# Side-chain swaps in a nanobody against a HEAT repeat protein

The target was a HEAT repeat domain-containing protein from Nocardioides sp. KC13.

Target sequence: MIATATELLGLLADESPESVRRIRHDTAPAEVWLEVLQRAPEHADTVALNKALPLTVLRVLAKSEDSRVRFAVVQKKRLSSDLLTQLATDPDEGIRLAVAEHRNTAQSTLRTLATDSWDRVRDAAERRLEDKSGS

Starting nanobody, numbered sequentially along the chain: QVQLQESGGGLVQAGGSLRLSCVASGRSISDDLMVWFRQAPGKERKFVAAIFEGALIYAESVKGRFTISRDNAKNTVHLQMNSLKPEDTAVYYCHSLNISLNEQYWGKGTQVTVSS

The predicted pose of the binder on its target:
Amino acid sequence: MIATATELLGLLADESPESVRRIRHDTAPAEVWLEVLQRAPEHADTVALNKALPLTVLRVLAKSEDSRVRFAVVQKKRLSSDLLTQLATDPDEGIRLAVAEHRNTAQSTLRTLATDSWDRVRDAAERRLEDKSGS
Amino acid sequence: QVQLQESGGGLVQAGGSLRLSCVASGRSISDDLMVWFRQAPGKERKFVAAIFEGALIYAESVKGRFTISRDNAKNTVHLQMNSLKPEDTAVYYCHSLNISLNEQYWGKGTQVTVSS
């Protein structure tokens, strides 16, 4: 567990394999992640790789200008359906494809993605809708 | 360029209430992560509360006593502070982070003093 923003900043600066492992896997309170994003926004991509990020932190990261950060967010297995609906309108087509493939994406969102400008997104959404409906 | 101006601080007796305001100018802060921090004399600056898209996050020490809110029409964030304690004495700072624009700004702070 990472208890403070100072501890997390120290891990980010250290770059050792153990520090990288802790950043990737350790839990921390939401305020620790948010304070680090305030103090060191250049580390948002590394923060986004953590496997235990609270939903409130994921919501902030989902607004990043960096598509790598947003892509890391959409890969989270326990992402909420409302955040997936938000990401379904992402300008990055790879992120929209990941939304179409995500297990938690709502049917209404899949129906929207079935009209996407990119055929791979449409095909993924249609396949998901057919599987769920049994048609 | 965003400028943040805090107001509403002052001297209050323990058990009392204050409402801080942080008014932003330069652009809309409706998409920003807005955070209140506080710094007691000789101490590090500490997280108090944050608001992002209606999600509210509080430090454990202020849960149930403080409420953060946002009025987008007035480009303002508020911190309602109830049941104030002497340990709440600090300079309170407003901070904005827009991660989409990679921009952040600090206010100059407002003093809160809680007497016993």

All structures and effects described here came from computation, and none was measured by experiment.

## I99L

The first design swapped I99 in the nanobody's CDR3, which lay against the target's K63 and S64, for leucine. Predicted affinity rose sharply, making this the baseline. L99 packed against target residues V60, L61 and S64, and its backbone hydrogen-bonded to that of E65. Leucine branches farther from the backbone than isoleucine, which probably helped it reach this hydrophobic patch.

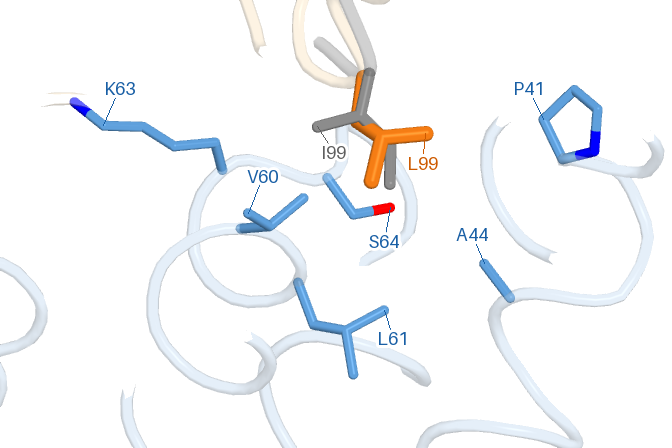
I99L near target residues V60, L61, K63 and S64, with the old side chain gray, the new one orange and the target blue. Each close-up shows one of several predicted models, with close polar atoms joined by dashes; the text counts only contacts that most of the models share.

## N102D

N102 in CDR3, which only grazed the target's E65, became aspartate. The result was a large predicted loss. D102 put a negative charge near that glutamate, so repulsion probably contributed.

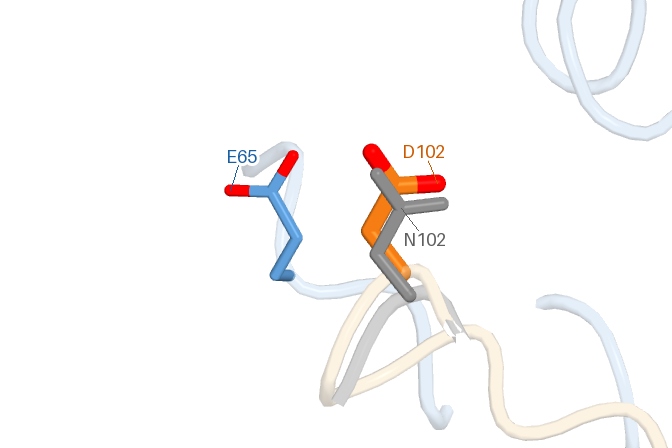
N102D beside the target's E65.

## I57Q

Glutamine replaced I57, a CDR2 residue resting on the target's L34 and T56. Predicted binding was much weaker. Q57 touched target residues A30 and L34, while the nanobody's L33 lost contact with L34. This largely nonpolar spot seemed to favor isoleucine's compact hydrocarbon shape.

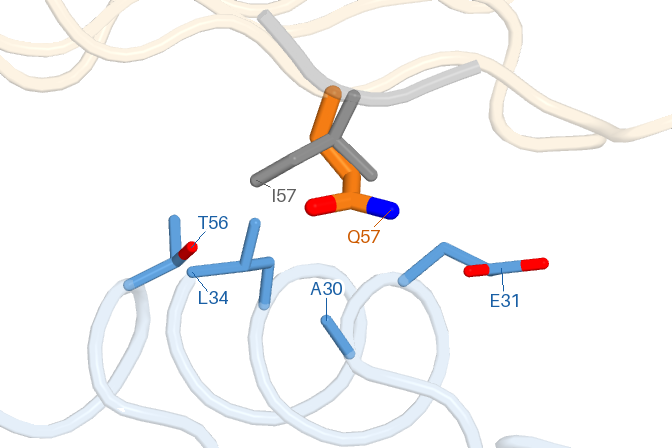
I57Q with target residues A30, E31, L34 and T56.

## L97F

In CDR3, L97 touched the target's L37, Q38 and P41 and was swapped for phenylalanine. Predicted affinity increased, and F97 joined L99 in the baseline. The ring kept L37 and Q38 but not P41, and the nanobody's Q104 gained packing and a hydrogen bond with Q38. A broad, flat side chain may have covered this helix surface better.

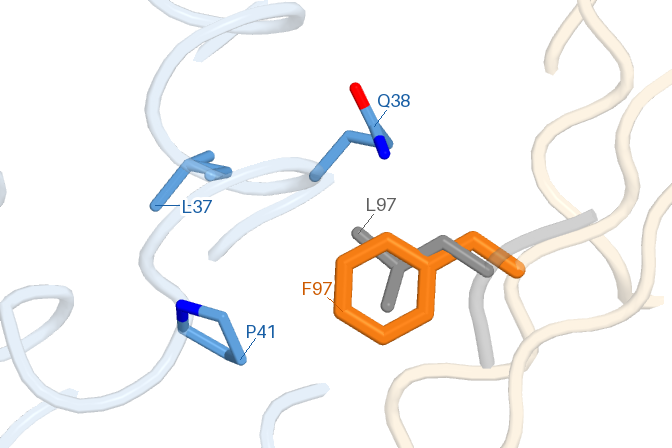
L97F with target residues L37, Q38 and P41.

## S100A

S100 in CDR3, hydrogen-bonded backbone to backbone with the target's K63, became alanine. Predicted binding was essentially unchanged, and the baseline kept serine. A100 made the same bond, suggesting that the hydroxyl added little.

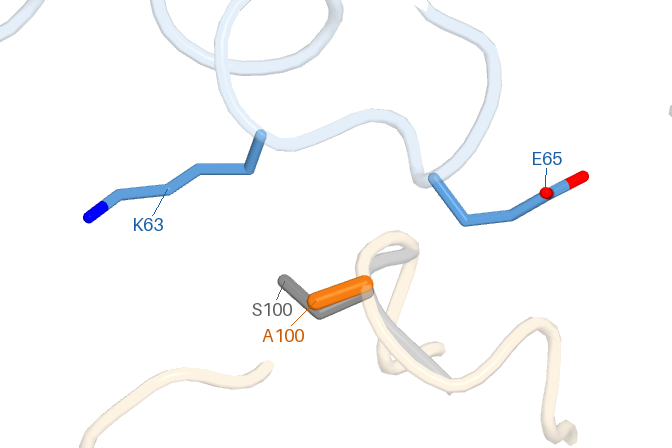
S100A near the target's K63 and E65.

## L99A

Alanine replaced the nanobody's L99, which in this baseline touched the target's V60 and K63 and bonded to the backbone of E65. Predicted affinity fell steeply. A99 retained K63 and the backbone bond but lost V60, and the nanobody's F97 came away from target residues L37 and Q38. Leucine's nonpolar bulk probably helped seat the whole loop.

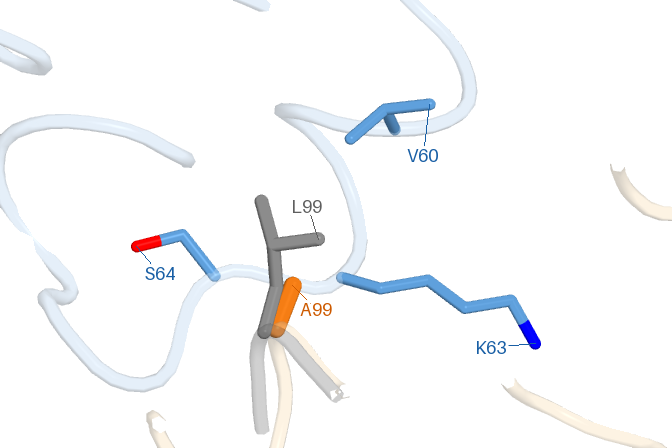
L99A with target residues V60, K63 and S64.

## F52N

F52 in CDR2 lay across the target's R59, V60 and K63 and was swapped for asparagine. A large predicted loss followed. The complex could not be modelled with confidence, leaving the new contacts unknown. Plausibly, the ring had been needed to cover the valine and the hydrocarbon stems of the two basic residues.

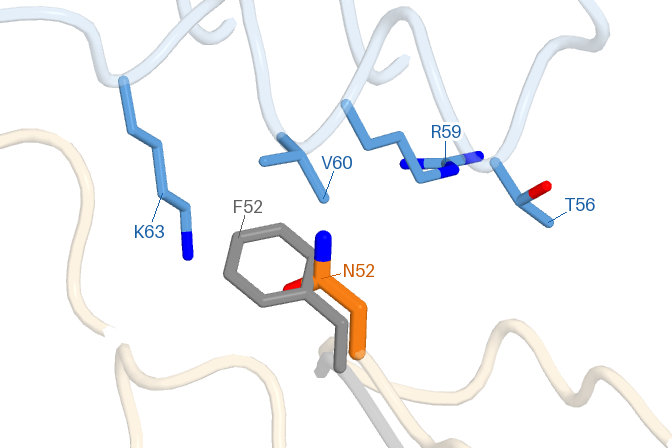
F52N with target residues T56, R59, V60 and K63.

## F52Q

The next design put glutamine in place of the same F52, with its contacts to the target's R59, V60 and K63. Predicted binding was far weaker. Q52 touched only V60, suggesting that a longer amide could not replace the broad aromatic face either.

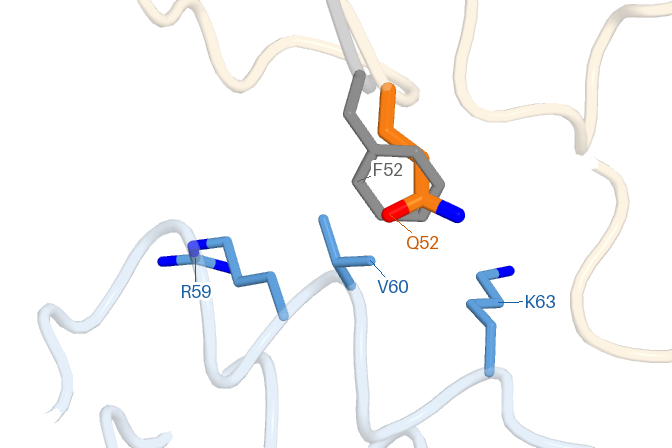
F52Q with target residues R59, V60 and K63.

## L33F

L33 in CDR1, in contact with the target's L34 and V60, became phenylalanine. Predicted affinity decreased greatly. No reliable binding arrangement emerged, so a poor fit of the ring in leucine's space remained only a guess.

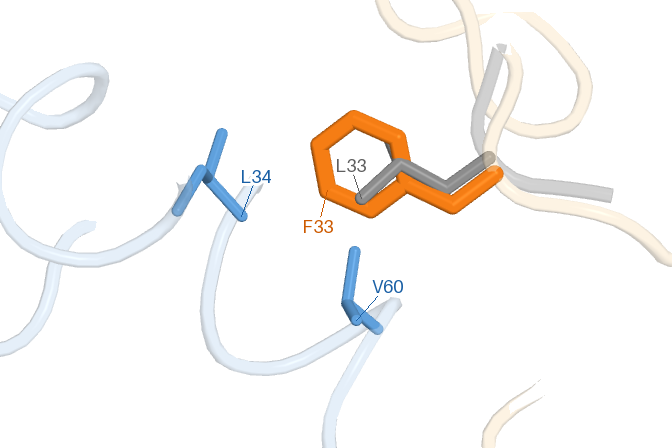
L33F with the target's L34 and V60.

## A55D

Aspartate replaced A55, a CDR2 residue that just brushed the target's T56. This brought a predicted gain, and D55 was carried into the baseline. It packed against target residues T56 and R59 and formed a salt bridge with R59. Pairing opposite charges at a little-used position probably explained the benefit.

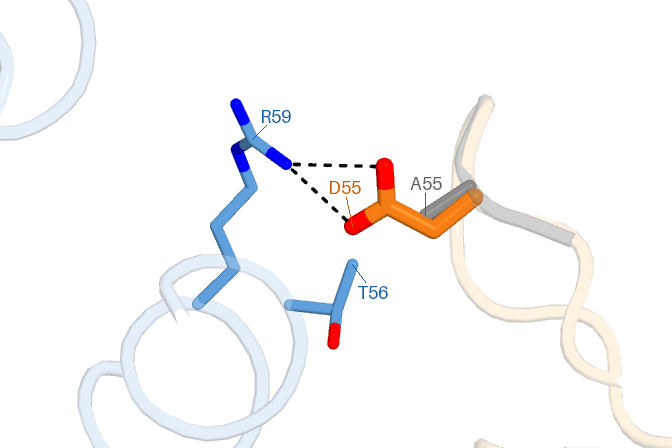
A55D with the target's T56 and R59.

## F52L

The nanobody's F52, still against the target's R59, V60 and K63, was swapped for leucine. Predicted affinity dropped a long way. L52 touched the same residues, but the nanobody's L33, F37 and L99 lost contact with the target's L34, E35 and S64, respectively. Hydrophobicity alone appeared insufficient, and the ring's size and shape may have positioned the wider interface.

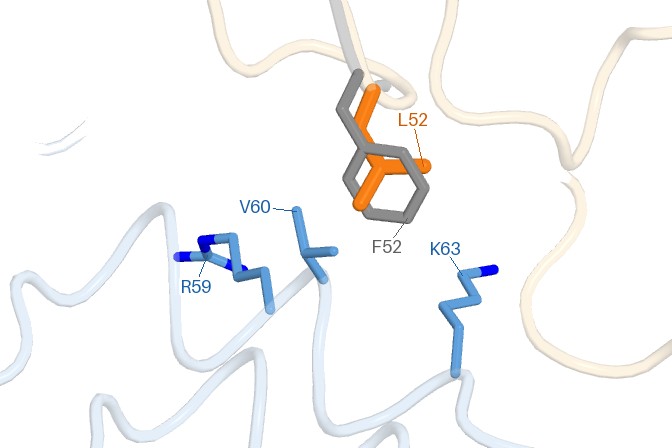
F52L with target residues R59, V60 and K63.

## I57M

Methionine replaced the nanobody's I57, which by now touched the target's A30, E31 and L34. Predicted binding was weaker. M57 kept only L34, so a flexible, unbranched chain probably filled this spot less well, despite being nonpolar.

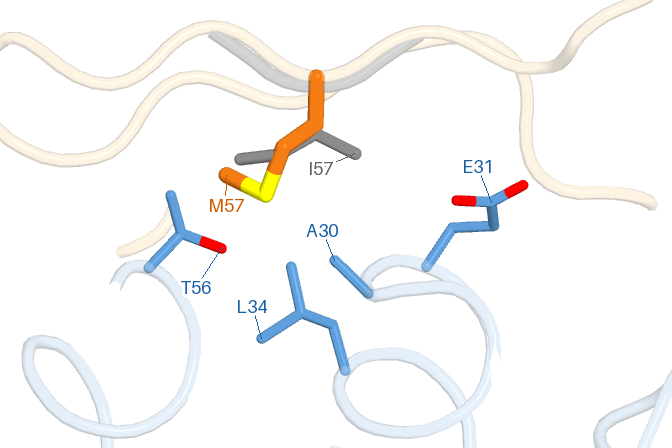
I57M with target residues A30, E31, L34 and T56.

## L33I

The nanobody's L33, packed against the target's L34 and V60, became isoleucine. The predicted loss was large. I33 held V60 but not L34, and the nanobody's F37 and L99 lost the target's E35 and K63, respectively. Since both an isomer and a larger ring had fared badly, the site seemed to need leucine's particular shape.

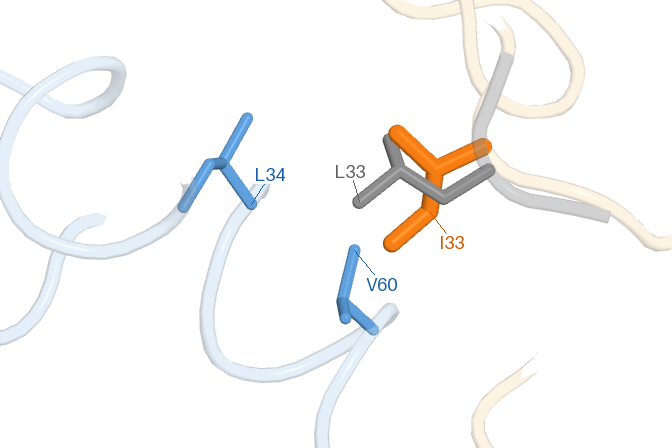
L33I with the target's L34 and V60.

## L99D

Aspartate took the place of the nanobody's L99, which touched the target's V60, K63 and S64 and bonded to the backbone of E65. Predicted affinity fell heavily. The modelled complex was too uncertain to show new contacts. Aspartate, like alanine, lacks leucine's nonpolar bulk, and burying its charge near the target's V60 would probably have been costly.

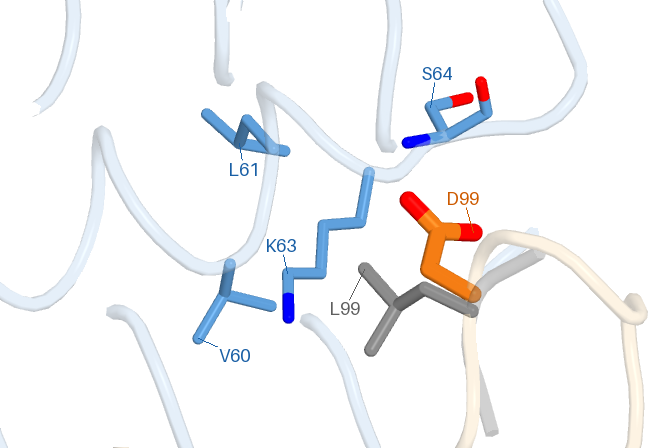
L99D with target residues V60, L61, K63 and S64.

## Q104D

Q104 in CDR3, which packed against the target's Q38 and hydrogen-bonded to its backbone, became aspartate. Predicted binding was much weaker. D104 made no consistent target contact, and the nanobody's F97 lost target residues L37 and Q38, although the framework's F37 and W106 gained Q38. Aspartate is shorter and cannot donate a hydrogen bond to a backbone carbonyl, which probably loosened this part of the loop.

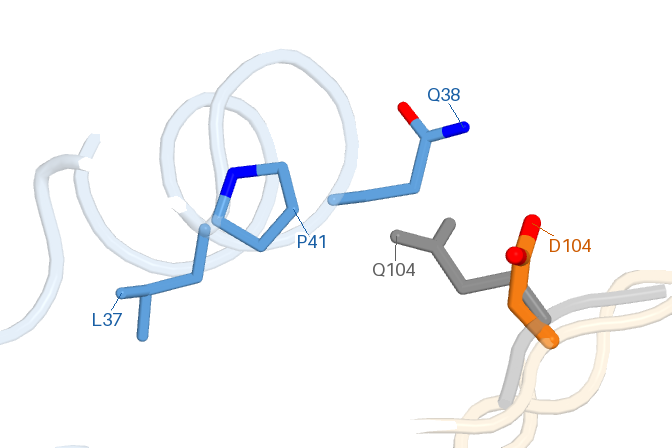
Q104D with target residues L37, Q38 and P41.

## I57Y

This design swapped the nanobody's I57, next to the target's A30, E31 and L34, for tyrosine. Predicted affinity decreased sharply. Y57 packed against target residues A30, L34 and T56 and even hydrogen-bonded to the backbone of T56. These contacts did not explain the loss, though all the swaps here were consistent with a preference for isoleucine's shape.

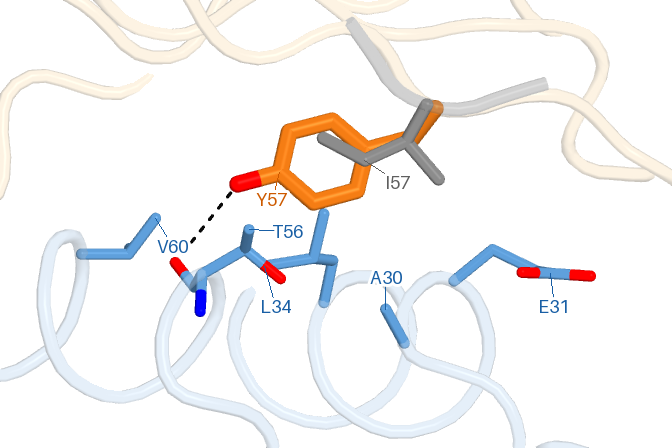
I57Y with target residues A30, E31, L34, T56 and V60.

## N102R

Arginine replaced the nanobody's N102, which lightly touched the target's P41 and E65. The outcome was a predicted loss. R102 packed against E65 and formed a salt bridge with it, while the nanobody's L99 lost the target's K63. With both charges doing worse than asparagine, charge pairing alone could not account for this position, and a small neutral residue may have suited the loop better.

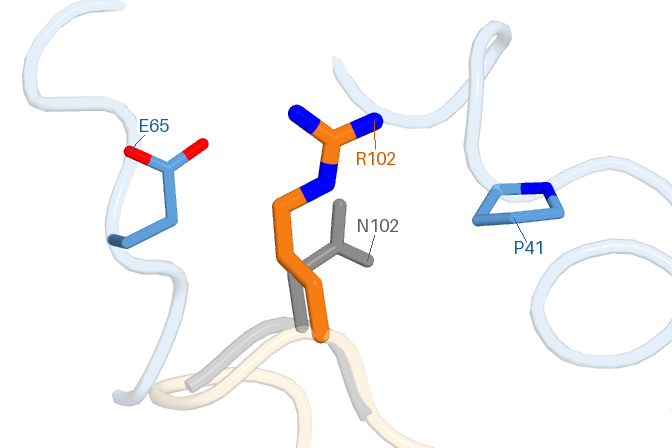
N102R with the target's P41 and E65.

## The final design

The best design combined I99L, L97F and A55D. Its interface was modelled with confidence, and its predicted binding was far stronger than that of the starting nanobody.

Final sequence: QVQLQESGGGLVQAGGSLRLSCVASGRSISDDLMVWFRQAPGKERKFVAAIFEGDLIYAESVKGRFTISRDNAKNTVHLQMNSLKPEDTAVYYCHSFNLSLNEQYWGKGTQVTVSS

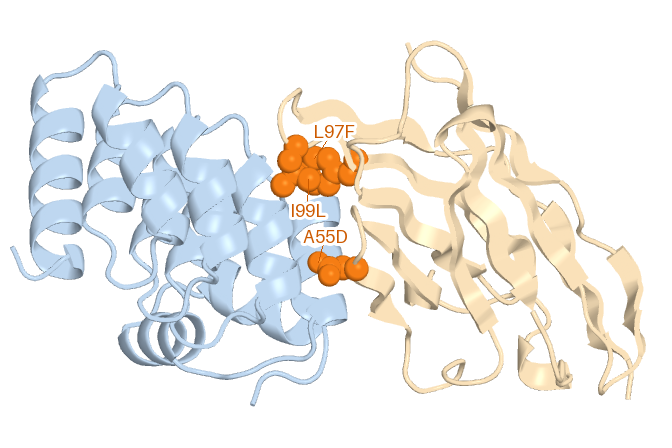
The whole final complex, with the target pale blue, the nanobody pale orange and the side chains that differ from the start as orange spheres.

## What the target wanted from a binder

The predictions favored closely fitted hydrophobic side chains over the target's helices. On the nanobody, that meant leucine at 33 against the target's L34 and V60, phenylalanine at 52 across R59, V60 and K63, and isoleucine at 57 against A30, E31 and L34. In CDR3, it meant phenylalanine at 97 on the target's L37 and Q38, and leucine at 99 on V60, K63 and S64.

Among polar residues, the predictions favored the nanobody's D55 paired with the target's R59, and its Q104 bonded to the backbone of Q38. Nanobody position 100 bonded through its backbone and accepted serine or alanine. The nanobody's F37, F47 and H95 touched the target's E35, E31 and Q38, respectively, but were never varied.

The predictions argued against small or polar replacements at the nanobody's hydrophobic anchors, aspartate at 104, and either charge at 102. They also disfavored even conservative hydrophobic swaps at 33, 52 and 57, where shape appeared to matter as much as chemistry.